# Minibinder mutations against a Mycobacteriales NAD(P)H-binding protein

The target is an NAD(P)H-binding protein from Mycobacteriales.

Target sequence: MSTITIIGGHGKVALLAAPLLVEAGHTVRSVIRKEEQAADVEATGAQAVVADVEKLDEQGIAEVLAGSDAVVWSAGVGGGDDERTWALDRDAAIRTMDATRAAGIRRFIMVSFYGSRLVDGKFPGVEEGEGMYAYFNAKAQADDYLRIKSGLDWTVLGQS

Starting binder sequence: LRIRIERKPRPDEDEDEEEEEEIEINGLTLTIHRKGATANIKVRPVDPDAADGSTRTVPFFYNFGDDDDPIPVAFVDDSR

Here is the predicted structure of the unmutated complex.
């Protein structure tokens, strides 16, 4: 029996995963940006927590995470806004990893894409200026930080 | 649909150990190939003539043999 906090709790993956975790006997806290999303989250059996981790500093995120046994990152821009993709999918994700460690929580699960990796500091096969460059590189950089530098007990879930 | 699950290697883990298993669930066949701390999962319909990518949830846990560390695998069909 664990308390699991999901960042991006209204995302497609999070809404599918939350009822599985609740059915398994876990307490799920789904972090969402807007109060109007709470009903969808609560229908999964999770507790809705309203906070915008993109706007919070490390300490603010650590306060949101306090009391959790594991953190799941399932947030993302979903395309179409490169500047926000860097701010959320890379920067806020890394800040959340640091906040997780600062809160004394070791278990961190990243929802990412299939094949996430860096080669010579970049995700291979996509160039600057291509439409997907920010998406692949932001997530691959966050995943690389998680694996190499976060100090967390990490799992990366890559889906195609 | 392909899924890769990578986790931090455990200190006593045999990174060359391989296992393969096949699970049928929700009209899907999941072929799971594990090597050490990495698992690759290939998802396909049990009936190859059936549509589709519309199945959204595979309610199972894959935990690398650690029953206390449940990692639910959920699929999202992005056809919408």
């Amino acid at each position: 029996m664990s308390t699991i906090t999901i960042i991006g709790g209204h995302g497609k993956v999070a809404l599918l995963a939350a009822p599985l975790l609740v059915e398994a006997g876990h307490t799920v806290r789904s972090v969402i940006r807007k109060e109007e999303q709470a009903a969808d989250v609560e229908a999964t059996g999770a507790q809705a927590v309203v906070a915008d981790v993109e706007k919070l500093d490390e300490q603010g995120i650590a306060e949101v995470l306090a009391g959790s046994d594991a953190v799941v990152w399932s947030a993302g821009v979903g395309g179409g806004d490169d500047e926000r993709t860097w701010a959320l999918d890379r920067d806020a994700a890394i800040r959340t990893m640091d906040a997780t460690r600062a809160a004394g929580i070791r278990r961190f699960i990243m929802v990412s894409f299939y094949g996430s990796r860096l080669v010579d500091g970049k995700f291979p096969g996509v160039e600057e200026g291509e439409g997907m460059y920010a998406y692949f590189n932001a997530k691959a950089q966050a995943d690389d930080y998680l694996r190499i530098k976060s100090g967390l007990d990490w799992t990366v879930l890559g889906q195609s | 649909l392909r899924i890769r699950i990578e986790r931090k290697p455990r200190p006593d883990e045999d990174e060359d150990e391989e296992e393969e298993e096949e699970i049928e669930i929700n009209g899907l066949t999941l072929t799971i190939h594990r090597k050490g701390a990495t698992a690759n999962i290939k998802v396909r319909p049990v009936d190859p003539d059936a549509a589709d990518g519309s199945t959204r949830t595979v309610p199972f846990f894959y935990n690398f043999g650690d029953d206390d560390d449940p990692i639910p695998v959920a699929f999202v069909d992005d056809s919408r």

All structures and binding effects described here, however plausible, are computed predictions rather than measurements.

## Design 1: Phe61→Leu and Val73→Phe

Together, Phe61→Leu and Val73→Phe have a roughly neutral predicted influence on binding. The smaller Leu61 keeps contact with the target's helical Leu20 and Leu21 but loses Ala24. Binder position 73, previously without a steady partner, now reaches target Ala17, Ile109 and Leu157. The added hydrophobic contact brings no net benefit, and the starting design is retained.

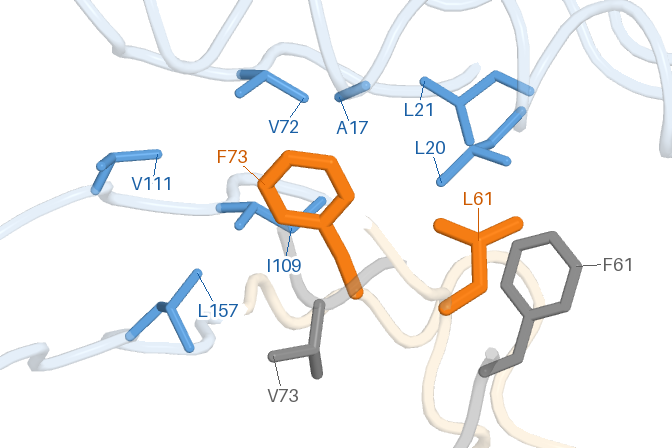
Phe61→Leu and Val73→Phe, with old side chains gray, new ones orange, and target residues including Leu20, Leu21 and Ile109 blue. The close-ups each come from a single predicted structure, whose polar contacts are dashed; only those that persist from model to model count as bonds in the text.

## Design 2: Ile5→Tyr and Glu6→Lys

With Ile5→Tyr and Glu6→Lys in its first strand, the binder is predicted to underperform the starting design. Tyr5 adds contact with target Thr155, but Lys6 loses glutamate's salt bridge to target Arg147 and its contact with Trp154. Placing a positive charge near that arginine probably contributes to the decline.

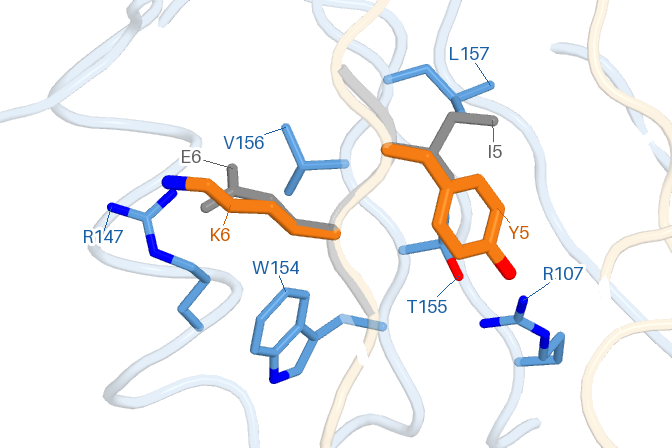
Glu6→Lys and Ile5→Tyr with target Arg147, Trp154, Thr155 and Leu157.

## Design 3: Glu6→Val, Arg56→Ile and Ala74→Gln

Modelled binding strength for the Glu6→Val, Arg56→Ile and Ala74→Gln variant is lower than for the starting design. Val6 still meets target Trp154 but cannot form the Arg147 salt bridge. Gln74 loses alanine's contact with target Leu16 and its backbone hydrogen bond to Gln159, suggesting that a long polar side chain fits poorly here. Binder position 56 has no steady contact before or after.

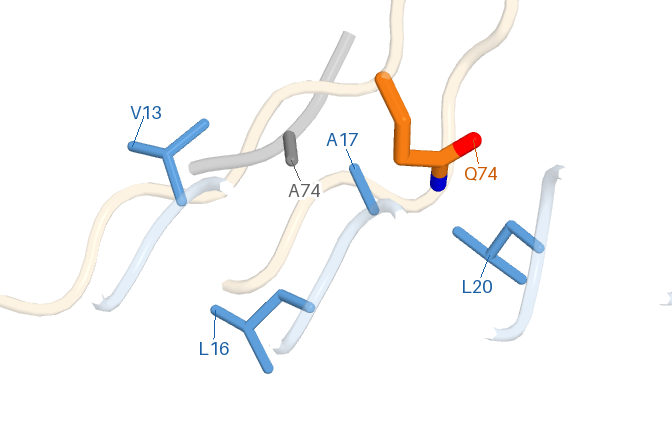
Ala74→Gln with target Val13, Leu16 and Ala17.

## Design 4: Arg2→Leu, Arg4→Pro and Thr57→Val

In terms of predicted binding, Arg2→Leu, Arg4→Pro and Thr57→Val are a large step backward from the starting design. Leu2 loses arginine's contact with target Tyr114 and its backbone hydrogen bonds to Ser160. Pro4 stays paired with target Gly158 but gives up a hydrogen bond to Tyr114. Proline lacks an amide hydrogen and may also strain the binder's first strand. Val57, like threonine, only grazes target Leu16.

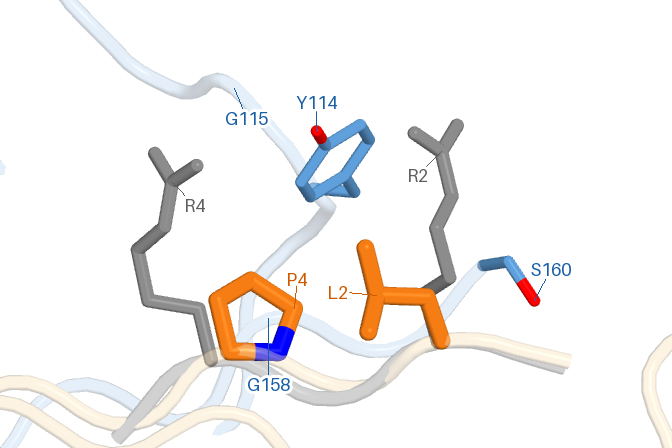
Arg4→Pro and Arg2→Leu with target Tyr114, Gly158 and Ser160.

## Design 5: Glu6→Trp, Asp69→Trp and Pro70→Tyr

Glu6→Trp, Asp69→Trp and Pro70→Tyr are expected to weaken binding relative to the starting design. Each aromatic ring finds target surface, but the salt bridges from binder Glu6 to target Arg147 and from binder Asp69 to target Arg107 disappear. The binder also shifts, shedding contacts with the target helix at Leu16, Leu21 and Ala24. Bulk appears to be a poor substitute for these charge pairs.

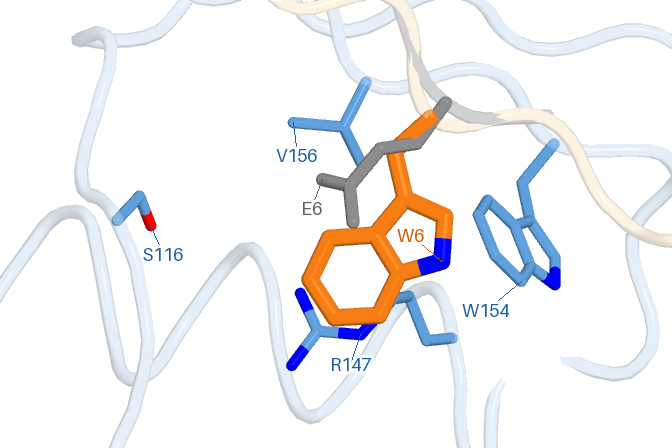
Glu6→Trp with target Arg147, Trp154 and Val156.

## Design 6: Leu1→Met, Lys8→Arg and Pro59→Ala

For Leu1→Met, Lys8→Arg and Pro59→Ala, the computed change is an increase in binding over the starting design. In the loop after the binder's first strand, Arg8 keeps lysine's interactions with target Trp154 and adds hydrogen bonds to the backbone of Gly151 and Leu152, a role that suits its guanidinium group. Ala59, like proline, rests against target Leu20, and Met1 remains peripheral. Binder Pro72 gains contact with target Ala17. No single mutation can be credited, and all three are carried forward.

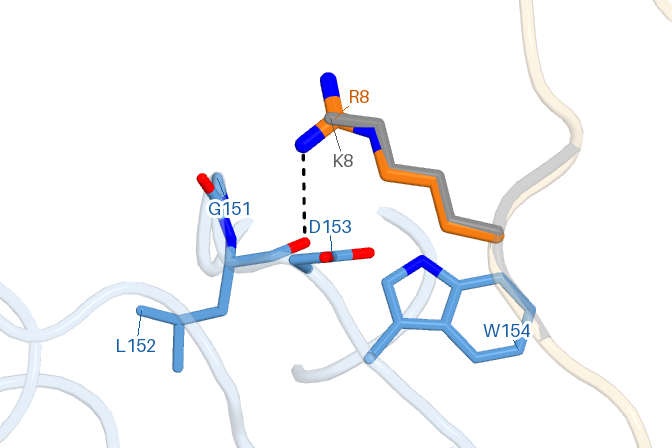
Lys8→Arg with target Gly151, Leu152 and Trp154.

## Design 7: Phe61→Leu and Ala74→Val

Added to design 6, Phe61→Leu and Ala74→Val are predicted to favor binding. In the binder's sixth strand, Val74 keeps alanine's contact with target Leu16 and its backbone hydrogen bond to Gln159, while also reaching Val13 and Ala17. Leu61 again loses target Ala24, and binder Pro70 now lies against target Leu21 and His26. A closer hydrophobic fit along the helix may explain the gain, although neither mutation is tested alone. Both are kept, making this the best design so far.

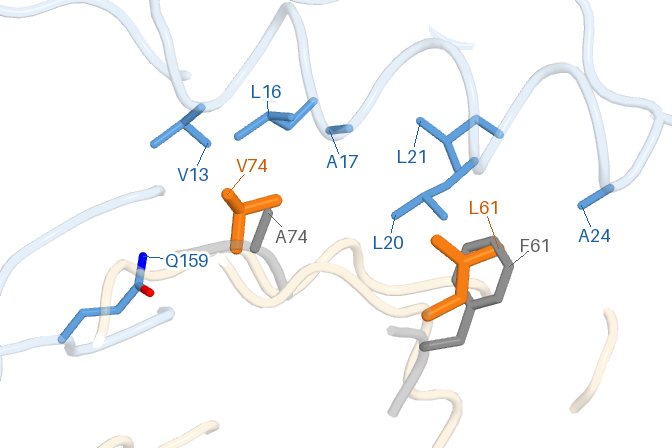
Ala74→Val and Phe61→Leu with target Val13, Leu16, Ala17, Leu20 and Leu21.

## Design 8: Met1→Gln and Arg2→Val

With Met1→Gln and Arg2→Val in place, the binder roughly matches design 7 in predicted binding. Gln1 stays at the margin, while Val2 preserves the contact with target Tyr114 and the backbone hydrogen bonds to Ser160. Binder position 2 therefore appears not to need a positive charge. Neither mutation is kept.

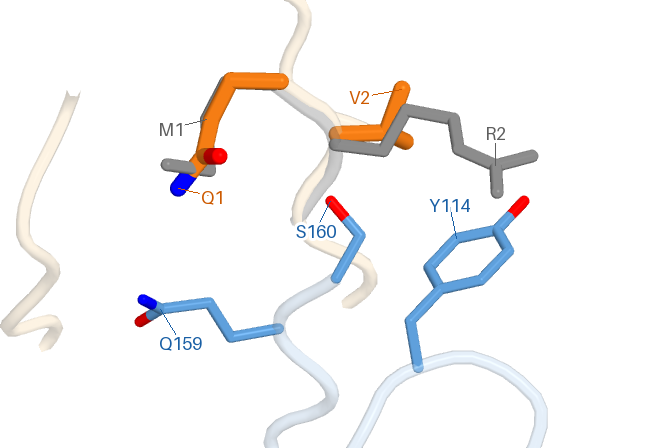
Arg2→Val and Met1→Gln with target Tyr114, Gln159 and Ser160.

## Design 9: Ile3→Thr, Glu6→Phe and Ile71→Arg

Predicted binding strength with Ile3→Thr, Glu6→Phe and Ile71→Arg is far lower than for design 7. Phe6 forfeits the salt bridge to target Arg147. Arg71 trades isoleucine's contacts with target Ile109, Thr155 and Leu157 for a salt bridge to Asp153, and the adjoining binder loop loses its hold on target Arg107, Leu21 and His26. The new charge pair apparently cannot offset these losses. Binder position 3 remains marginal.

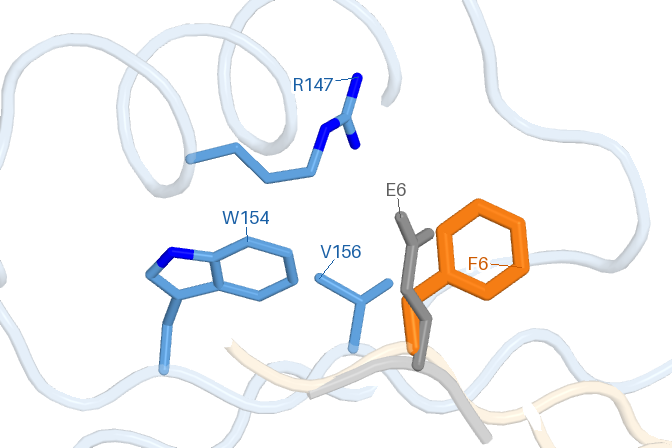
Glu6→Phe with target Arg147, Trp154 and Val156.

## Design 10: Arg2→Thr and Ala59→Pro

In modelled binding, Arg2→Thr with Ala59→Pro is a step backward from design 7. Thr2 still touches target Tyr114 but loses backbone-to-backbone pairing with Ser160. The restored Pro59 meets target Leu16 as well as Leu20. The lost pairing or proline's constraint on the binder's fifth strand could be responsible.

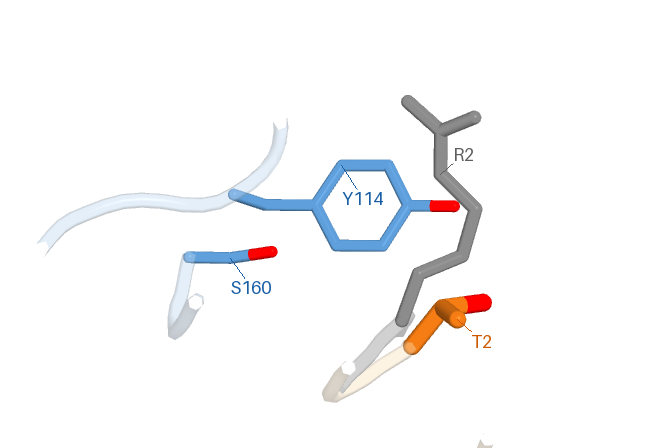
Arg2→Thr with target Tyr114 and Ser160.

## Design 11: Glu6→Gln, Arg8→His and Asp69→Gly

The expected effect of Glu6→Gln, Arg8→His and Asp69→Gly is to weaken binding relative to design 7. Gln6 replaces the salt bridge to target Arg147 with a hydrogen bond, His8 no longer bonds to target Gly151 and Leu152, and Gly69 loses the salt bridge to target Arg107. The result is consistent with both target arginines preferring acidic partners.

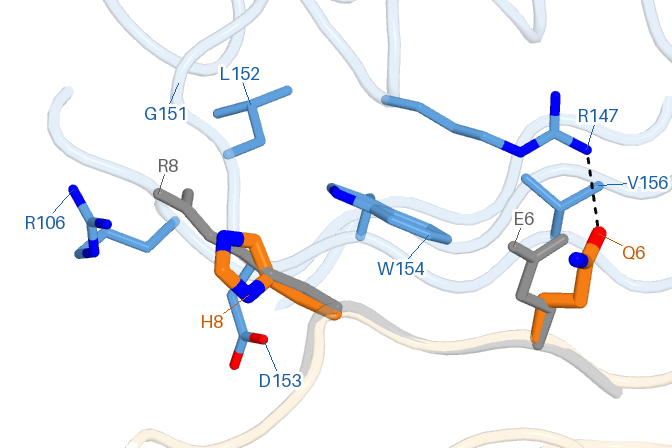
Arg8→His and Glu6→Gln with target Arg147, Gly151, Leu152 and Trp154.

## Design 12: Arg4→Glu and Arg8→Lys

For Arg4→Glu with Arg8→Lys, computed binding is essentially unchanged from design 7, which is retained. Despite its reversed charge, Glu4 keeps the contact with target Tyr114 and the pairing with Gly158. Lys8 loses the hydrogen bonds to target Gly151 and Leu152 without an evident net cost, which cautions against attributing design 6's gain to Arg8 alone.

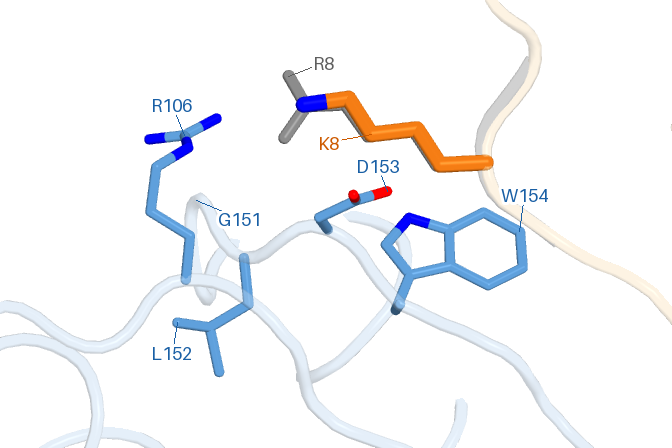
Arg8→Lys with target Arg106, Gly151, Leu152 and Trp154.

## Design 13: Arg7→Asp and Val74→Leu

Arg7→Asp and Val74→Leu are predicted to disfavor binding strongly compared with design 7. Asp7 hydrogen-bonds to target Thr155, where arginine had rested. Leu74 only brushes target Val13 and Leu157, losing valine's close fit to the helix and its backbone bond to Gln159. The binder shifts, gaining a salt bridge to target Asp153 but losing the one to Arg107. Leucine may be too large here, as glutamine may have been, though Asp7 could also contribute.

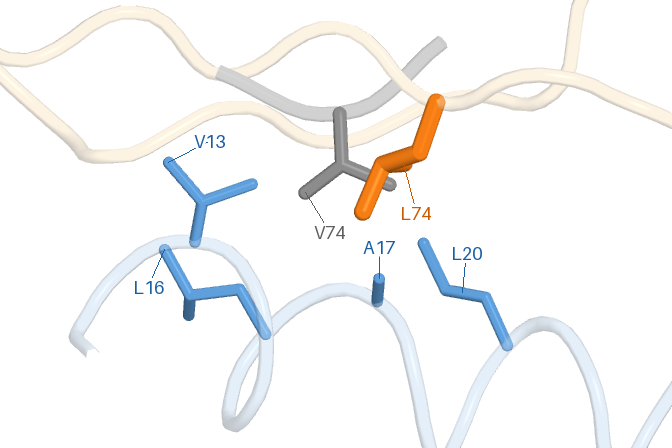
Val74→Leu with target Val13, Leu16 and Ala17, the old binder superimposed on the new pose.

## Design 14: Asn40→Leu and Ile71→Met

With Asn40→Leu and Ile71→Met in place, the binder is predicted to underperform design 7. Leu40, in its fourth strand, makes firmer contact with target Tyr114 than asparagine does. Met71 keeps target Thr155 but loses Ile109 and Leu157, suggesting that this strand surface favors isoleucine's branched shape as well as its hydrophobicity.

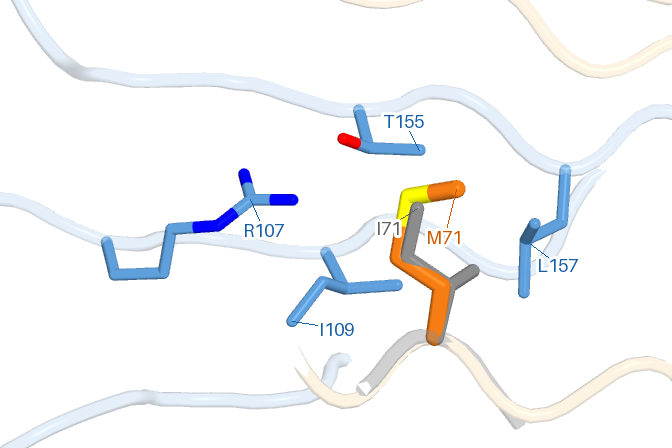
Ile71→Met with target Ile109, Thr155 and Leu157.

## Design 15: Glu6→Leu and Leu61→Val

Computed binding strength for the Glu6→Leu and Leu61→Val variant is lower than for design 7. Leu6 retains backbone pairing with target Val156 but loses both Arg147 and Trp154. The shorter Val61 scarcely reaches target Leu20 and Leu21. Either loss could explain the decline.

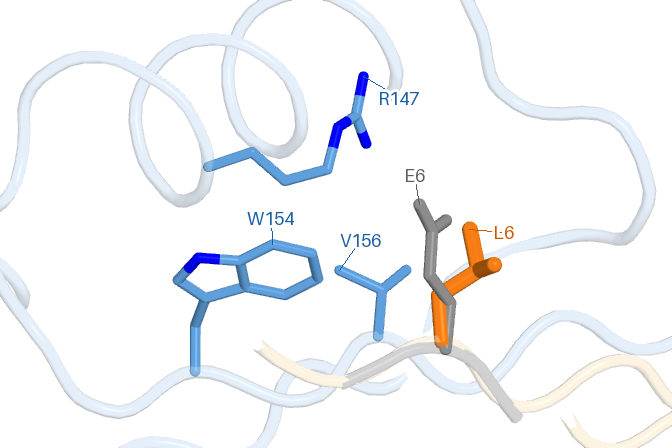
Glu6→Leu with target Arg147, Trp154 and Val156.

## Design 16: Ile5→Val and Ile71→Gln

In terms of predicted binding, Ile5→Val with Ile71→Gln is a setback from design 7. Val5 preserves contact with target Leu157, whereas Gln71 leaves target Ile109, Thr155 and Leu157 to hydrogen-bond with Arg107. Contacts with the target helix also thin out. A new polar interaction again seems unable to replace isoleucine's fit at binder position 71.

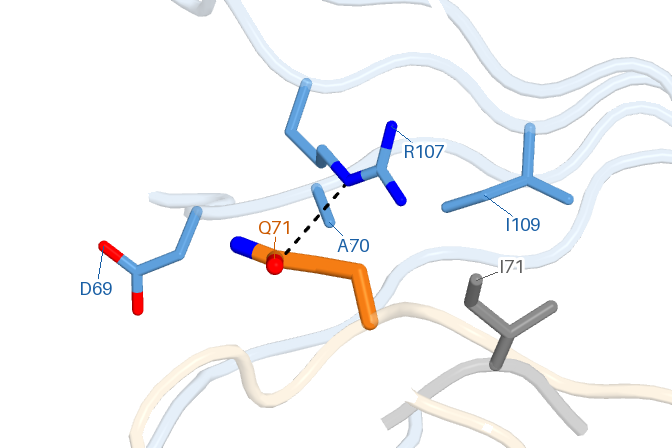
Ile71→Gln with target Arg107 and Ile109, the old binder superimposed on the new pose.

## Design 17: Glu6→Tyr and Pro72→Glu

Glu6→Tyr and Pro72→Glu are expected to weaken binding greatly relative to design 7. Tyr6 lies against target Arg147 and Trp154 without a salt bridge. Glu72 gives up proline's contact with target Ala17 and engages Arg107 and Thr155. Meanwhile, binder Asp69 loses target Arg107, and binder Pro70 loses target Leu21 and His26. The new acid may compete with Asp69 and displace its loop.

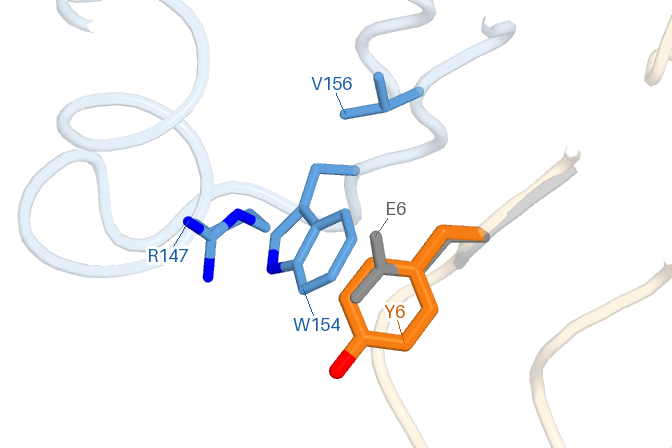
Glu6→Tyr with target Arg147, Trp154 and Val156.

## What the target wants from a binder

The best design overall is design 7, carrying Leu1→Met, Lys8→Arg, Pro59→Ala, Phe61→Leu and Ala74→Val. Its predicted binding is far better than the starting design's, and its interface is modelled with confidence.

Final binder sequence: MRIRIERRPRPDEDEDEEEEEEIEINGLTLTIHRKGATANIKVRPVDPDAADGSTRTVAFLYNFGDDDDPIPVVFVDDSR

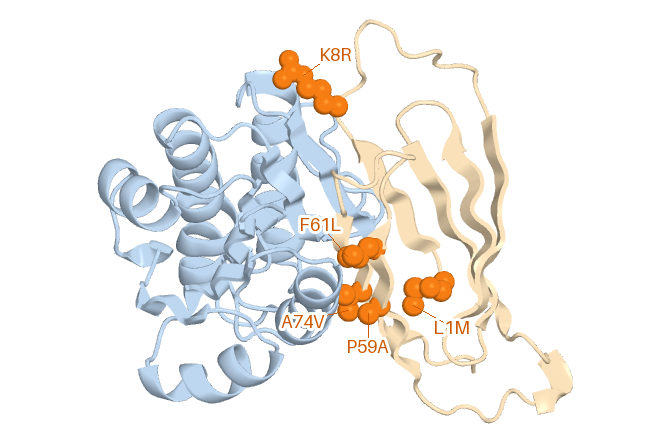
The final complex, with the target pale blue, the binder pale orange and side chains that differ from the start as orange spheres.

The predictions favor a binder whose backbone at positions 2, 4, 6 and 8 pairs with target Ser160, Gly158, Val156 and Trp154, respectively. Side chains at positions 2, 4 and 8 allow some variation. Binder Glu6 and Asp69 supply acidic partners for target Arg147 and Arg107, and every design replacing either fares worse, although always alongside other mutations.

The hydrophobic contacts appear to depend on size and shape. The predictions favor binder Ile71 against target Ile109, Thr155 and Leu157, a compact Val74 against target Val13, Leu16 and Ala17, and binder Ala59 and Leu61 around target Leu20 and Leu21.

With the same caution about combined mutations, they argue against proline at binder position 4, polar or unbranched replacements at 71, an acid at 72, and side chains longer than valine at 74. New contacts do not appear to pay when they displace these established ones.